Fitting a nanobody to a Dyadobacter receiver domain

How does a binder cover a surface where greasy side chains lie beside charged ones and backbone groups need hydrogen-bond partners? That was the problem posed by our target, a response regulator receiver domain-containing protein from Dyadobacter. All structures and binding effects here were predicted by a model and are not experimental findings.

The target sequence was: MKIPPFEVAIVDDNALVRHATRYMLSNNNINIAFEAENGQDCIEKMQQSSQKPDIIVLDMEMPIMTGFQAAVILKKNWPLTKIIAFSGRDDSESIRDILAAGADFFLSKHSEPAAFISLVRSASGLV

The starting nanobody was: QVQLVESGGGSVQAGGSLRLSCAASGSTSDIIFMAWFRQAPGKGREGVAVIANRAQYRDAVKGRFTISQDNAKNTLYLQMNSLKPEDTAMYYCAAVSSGSGYAAGIPAEDYQYWGQGTQVTVSS

Co-folded model of the target and the binder:
């Protein structure tokens, strides 16, 4: 069975991380819905667009509006969009706090690119 | 060290119900995700349902299957209703604790602990 096409949004205040993430997704034929530089920017783009992403890859450590604050708002307003939290803090307590905020899954910033793509594809197959 | 033991599999006719249980023992307080996977003959192992803060389901089972936890008993459940022949598979309980360092969620390679599996057979 083939998985239907899906779209991913990238939310990260670090331009190099956004570029690397965009590169990995594009090289694996995964469509990008939008990119955002912080949580506020992400919320505005979600509000403005009729194309809601299937997945948001959400940096948890952003200025202005943290990924924790963004996850709460995103899950409340767009619960069908899955949130993959992207964080350098990968101890179990931090992961539990991240999931409690509304993230559906977790991706360590120390992960290999293959783990990132595998998680994105697996998450796209769940409802 | 976590050990997982599944039970509740068996044979049932289409439209029937089964409830799978997965008893977890050992260092269970470190578990972040638990999931049910299944593997039909000649196919790869696929995720069926995963739970952490919320439950998420494979599209083909949503509305028919319910994953739940009883933390007091360290037990994961999968209630399977309206079973279909295509649900026939070996069902595995899986868990991931902290320390993967890479990804935590749905892919089978994220899961550190696995049960031995329990067979579910649905006849027409």
């Amino acid at each position: 069975m083939k998985i239907p096409p899906f779209e991913v949004a990238i939310v990260d205040d670090n331009a190099l991380v956004r570029h690397a993430t965009r590169y990995m997704l594009s090289n694996n034929n995964i469509n990008i819905a939008f990119e955002a530089e912080n949580g506020q920017d992400c919320i505005e783009k979600m509000q403005q667009s009729s194309q809601k992403p299937d997945i948001i890859v959400l940096d948890m450590e952003m200025p202005i509006m943290t990924g924790f604050q963004a996850a709460v708002i995103l899950k409340k307003n767009w619960p069908l969009t899955k949130i993959i939290a992207f964080s350098g803090r990968d101890d179990s307590e931090s992961i539990r706090d991240i999931l409690a905020a509304g993230a559906d899954f977790f991706l360590s910033k120390h992960s290999e690119p293959a783990a990132f793509i595998s998680l994105v594809r697996s998450a796209s197959g769940l409802v | 060290q976590v050990q997982l033991v599944e039970s509740g599999g068996g044979s049932v006719q289409a439209g029937g119900s089964l409830r799978l249980s997965c008893a977890a023992s050992g260092s269970t307080s470190d578990i972040i995700f638990m999931a049910w996977f299944r593997q039909a003959p000649g196919k790869g192992r696929e995720g069926v349902a995963v739970i952490a803060n919320r439950a998420q389901y494979r599209d083909a089972v949503k509305g028919r299957f319910t994953i739940s936890q009883d933390n007091a008993k360290n037990t994961l459940y999968l209630q399977m209703n309206s079973l279909k022949p295509e649900d026939t598979a070996m069902y595995y309980c899986a868990a991931v604790s902290s320390g993967s360092g890479y990804a935590a969620g749905i892919p089978a390679e994220d899961y550190q602990y696995w049960g031995q599996g329990t067979q579910v057979t649905v006849s027409s």

Numbering runs sequentially along each chain, without an antibody scheme. Each mutant was made from the best nanobody so far, the working design, and compared with it.

The first mutant combined F33L, R54Y and Y102N. Binder F33 had rested on target L99 and F105, R54 had formed a salt bridge with target D104 near the like-charged K75, and Y102 had touched target H110 and S111. Computed binding went down sharply, and no reliable pose emerged. Losing the salt bridge may have contributed.

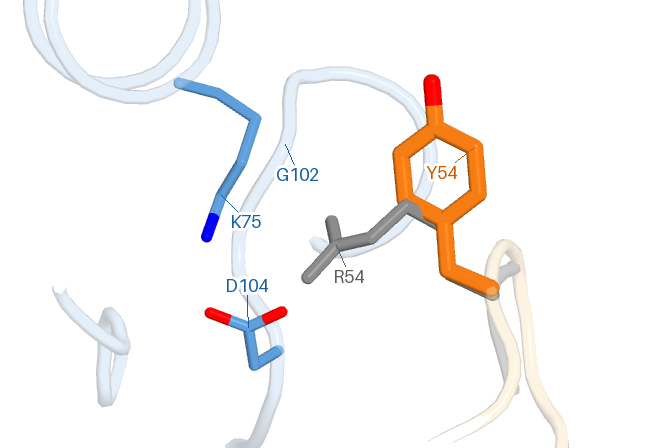
R54Y overlaid on the earlier pose, old side chain gray and new orange, with target K75, G102 and D104 blue. Dashes in these pictures mark polar contacts in a single prediction; some don't hold up in repeat predictions, and the text doesn't count them.

Next came R54D, Q56L and D110Y. Binder R54 and Q56 had both made polar contacts with target D104, while binder D110 had no steady partner. The set was predicted to be very harmful, leaving the placement uncertain. Plausibly, target D104 had lost its partners and gained a repelling charge.

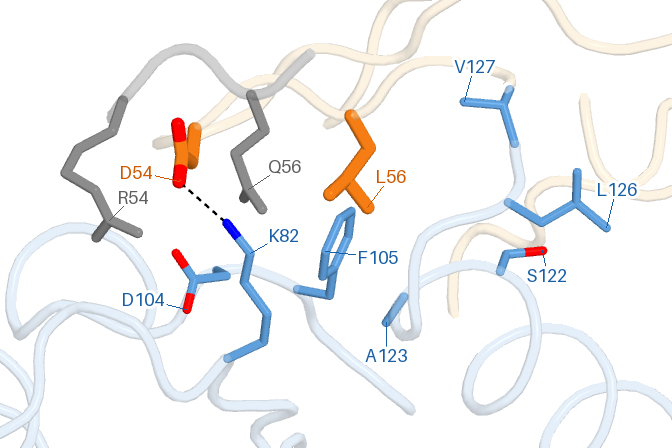
Q56L and R54D with target K82, D104, F105 and L126.

A103S, G105E and P107L all fell in CDR3. Binder A103 had grazed target F106, G105 had no lasting contact, and P107 had sat against the target helix at S118, L119 and S122. These changes were computed to be strongly unfavorable. No dependable complex formed, perhaps because glycine and proline had shaped the loop.

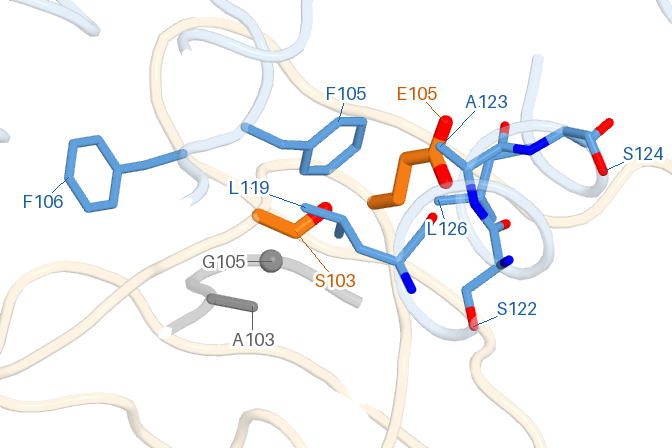
A103S and G105E on the earlier pose, with target F105, F106 and L119.

Another mutant carried D30S, I31K and E109Y. Binder D30 had brushed target R96, I31 had a backbone hydrogen bond to it, and E109 had hydrogen-bonded to target S118. Computed binding fell steeply. With no trustworthy pose, repulsion between the new lysine and target R96 remained a guess.

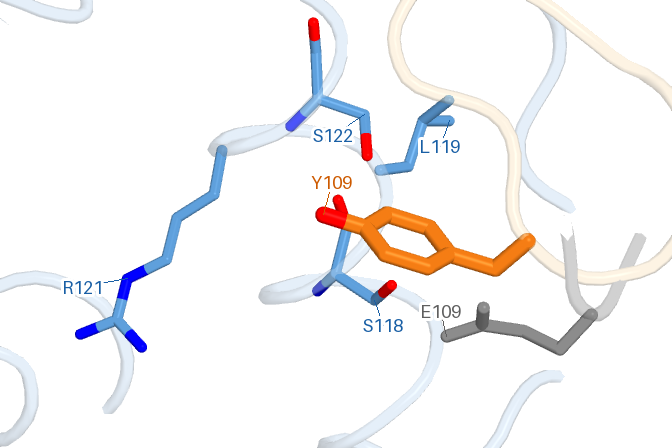
E109Y on the earlier pose, with target S118, R121 and S122.

I31T, V50R and N53Q followed. Besides I31's bond to target R96, binder V50 had lightly touched target F105 and L126, and N53 target L99 and A100. The combination was predicted to weaken binding greatly and gave no settled pose. Arginine may have been too large and charged for those greasy neighbors.

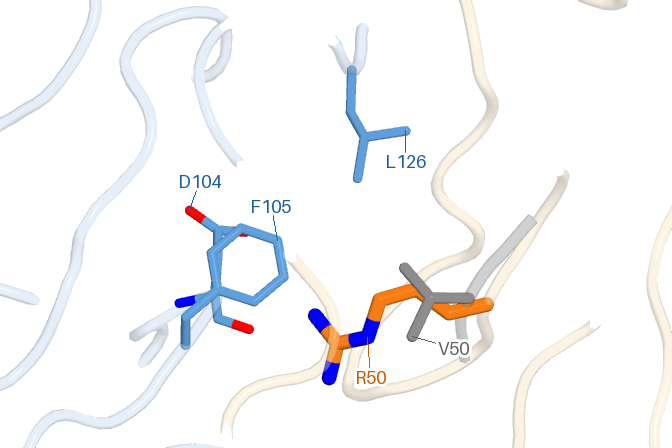
V50R on the earlier pose, with target D104, F105 and L126.

Then came G101A, A103I and I106L. Binder G101 and A103 had only skimmed the surface, whereas I106 had nestled among target F105, S122, A123 and L126. This was computed to be highly unfavorable. The pose was unresolved, so contacts could not explain the loss.

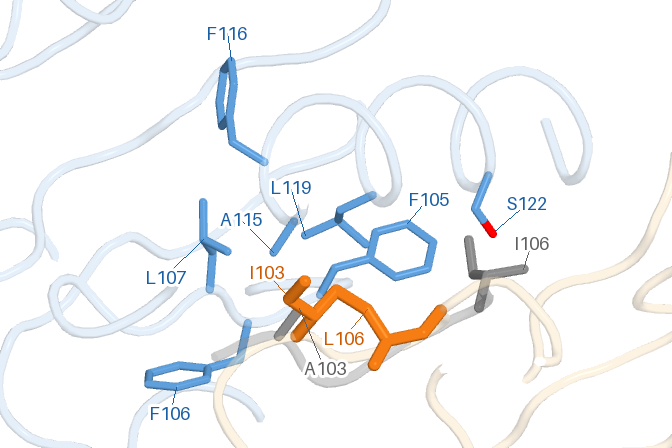
I106L and A103I with target F105, F106, L119 and S122.

Q56W, G101V and A104V were tried together. Binder Q56 had hydrogen-bonded to target D104 and touched target F105 and L126, while G101 and A104 made glancing contacts. Computed binding went up, and this became the working design. W56 lost the hydrogen bond but extended its reach to target K82 and V127. V104 lay against target F106 and paired with its backbone, V101 had no steady contact, and binder N53 gained a bond to the target L99 backbone. Broader burial and backbone pairing probably helped, though no change was isolated.

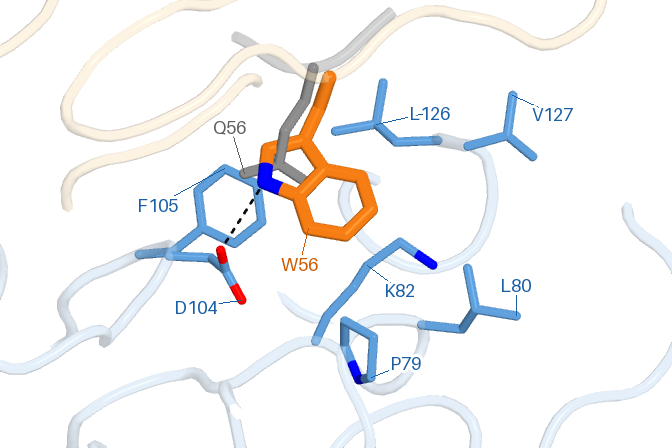
Q56W with target K82, D104, F105, L126 and V127.

Onto that design went I32R, N53W and I106V. Binder I32 had touched target I95, N53 had bonded to target L99, and I106 had leaned on target F105, S122 and L126. The trio was predicted to be severely harmful. No convincing pose remained, possibly because tryptophan could not reproduce asparagine's hydrogen bond.

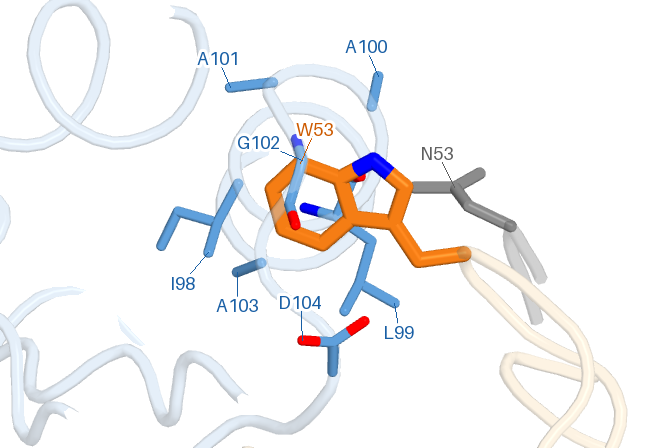
N53W on the earlier pose, with target L99, A100 and A103.

I31R, R58F and I106R came next. Binder I31 had grazed target R96, R58 had grazed target G125 and L126, and I106 had occupied its largely nonpolar patch. Computed binding dropped a long way, and the nanobody could not be reliably placed. Burying a charge beside target F105 was one possible cost.

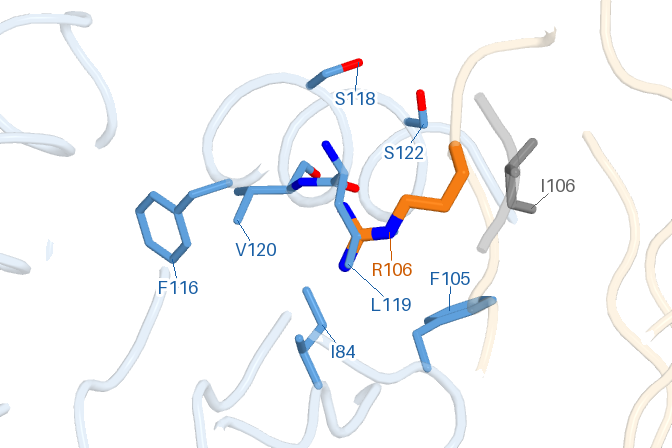
I106R on the earlier pose, with target F105, L119 and S122.

The following mutant joined S29L, Y102H and P107Q. Binder S29 and Y102 had backbone hydrogen bonds to target R96 and S108, respectively, and P107 had rested on the helix around target L119. It was predicted to weaken binding markedly. An uncertain pose left the cause open.

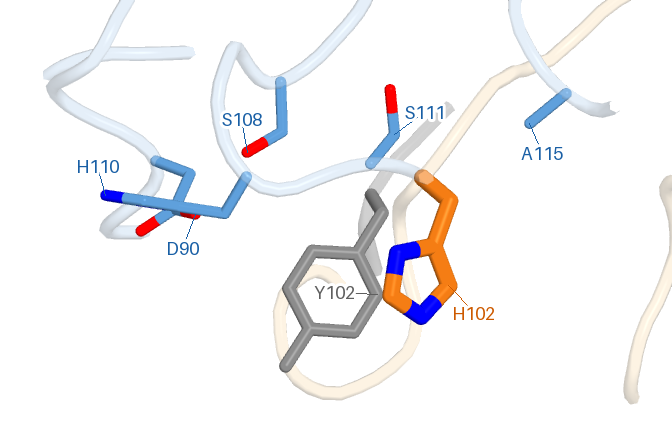
Y102H with target S108, H110 and S111.

In I32V, Y102G and I106Y, the outgoing residues had touched, in turn, target I95, the target loop at S108, H110 and S111, and target F105, S122 and L126. The result was computed to be unfavorable. V32 still reached target I95, and G102 kept the backbone bond to target S108 but lost the ring's packing. Y106 no longer met target F105. These losses apparently outweighed binder A103's new contacts with target A115 and L119.

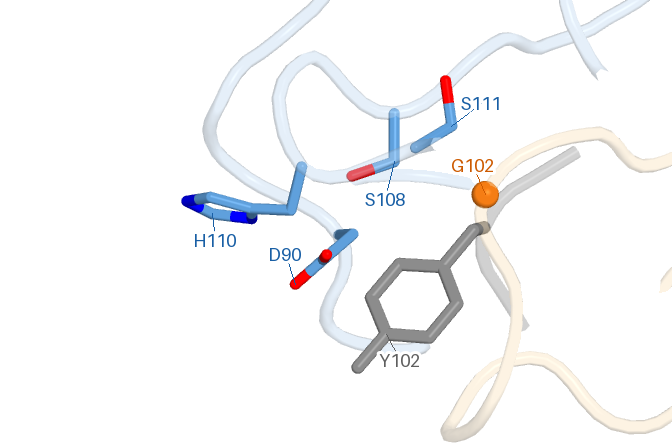
Y102G with target S108, H110 and S111.

A52I, Y102M and D110I were then combined. Binder A52 had scarcely reached target L99, Y102 had lain along the target S108 loop, and D110 had lacked a steady partner. Computed binding went up substantially, making this the working design. I52 pressed on target L99 and F105, which binder F33 relinquished. M102 kept the backbone bond and touched target S111, while I110 remained unengaged. Binder N53 added a bond to the target A103 backbone, and V101 met target I95. Better filling of the nonpolar surface seemed likely, but the credit belonged to the set.

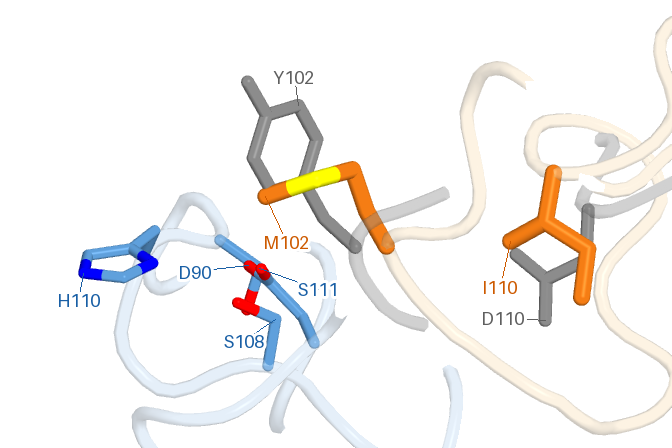
Y102M and D110I with target D90, S108, H110 and S111.

Next were I32V, I52A and V104I. Binder I32 had brushed target S92, I52 had covered target L99 and F105, and V104 had paired with target F106. The mutant was predicted to be very harmful. V32 grazed target I95 and I104 preserved the pairing, but A52 lost isoleucine's packing and N53 its bond to target L99. That suggested, without proving, that bulk at binder position 52 mattered.

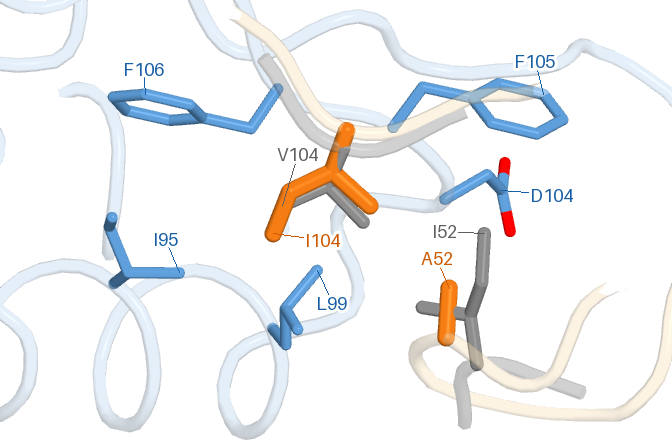
V104I and I52A with target L99, F105 and F106.

R58K, S98R and P107D altered light contacts near target L126 and S92, along with proline's seat on target S118, L119 and S122. They were computed to be strongly unfavorable. R98 settled against target S92, but K58 had no steady contact, D107 merely grazed target S118, and W56 lost target K82, D104 and F105. Aspartate probably suited the helix face poorly, disturbing the wider fit.

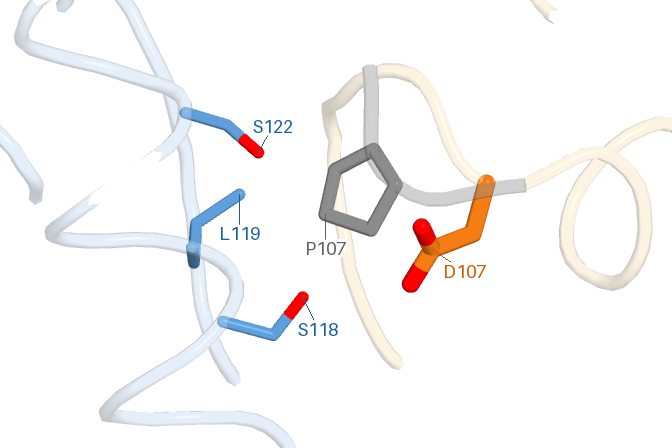
P107D with target S118, L119 and S122.

V101G, M102Y and I110D restored starting residues. Binder V101 had touched target I95, M102 target S108 and S111, and I110 nothing consistently. Computed binding went down heavily. G101 lost target I95, although Y102 regained target H110 and binder F33 regained target L99; D110 stayed unengaged. Valine's packing or loop stiffening may have mattered, but the changes were not separated.

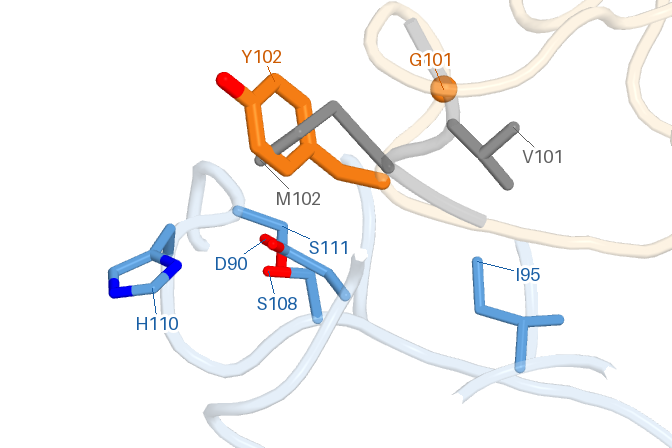
M102Y and V101G with target I95, S108, H110 and S111.

I32L, Y57F and S98T formed another mutant. Binder I32 and S98 had skimmed target S92, and Y57 had paired with the backbone of target V127. The changes were predicted to be harmless but no real help, so the working design stayed. L32 met target R96, T98 met target S92, and binder D59 bonded to target G125, while N53 lost its bond to target L99. F57 kept its pairing, presumably because a backbone bond needs no hydroxyl.

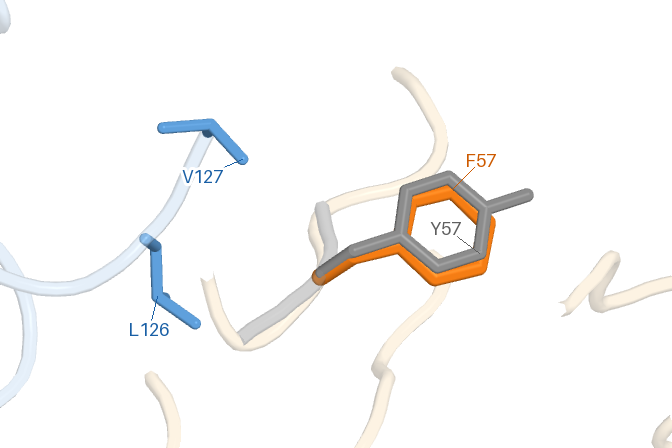
Y57F with target L126 and V127.

The best design therefore carried A52I, Q56W, G101V, Y102M, A104V and D110I. It had a confidently modelled interface and was predicted to bind far better than the start.

Its sequence was: QVQLVESGGGSVQAGGSLRLSCAASGSTSDIIFMAWFRQAPGKGREGVAVIINRAWYRDAVKGRFTISQDNAKNTLYLQMNSLKPEDTAMYYCAAVSSGSVMAVGIPAEIYQYWGQGTQVTVSS

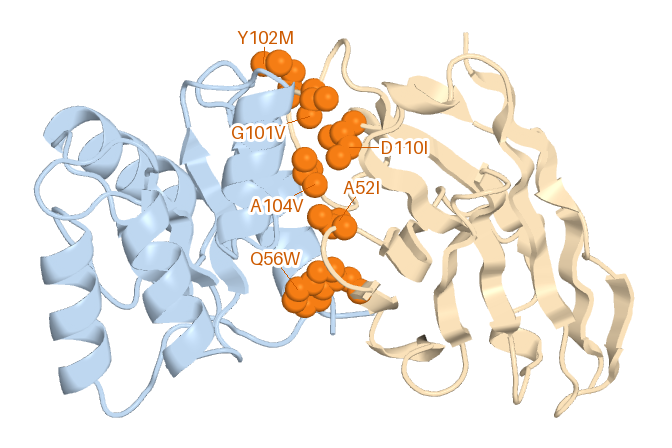
The final complex, target pale blue and binder pale orange, with changed side chains as orange spheres.

What did this target want? The predictions favored nonpolar cover around backbone hydrogen bonds. In CDR2, that meant isoleucine at 52 over target L99 and F105, a broad aromatic at 56 spanning target K82, F105 and L126, and asparagine at 53 bonding to the target backbone. In CDR3, they favored valine at 101 against target I95, methionine at 102, small A103 against target L107, and valine at 104. Binder I106 and P107 covered the helix around target S122, with E109 bonding to target S118. The backbones of binder positions 57, 102 and 104 paired with target V127, S108 and F106, and each pairing survived a side-chain swap.

The predictions argued against charge at binder positions 50, 106 and 107, a bulky ring at 53, and shrinking 52 or 101. Every mutant that replaced I106 or P107 lowered computed binding. Because changes always came in groups, these preferences remained inferences.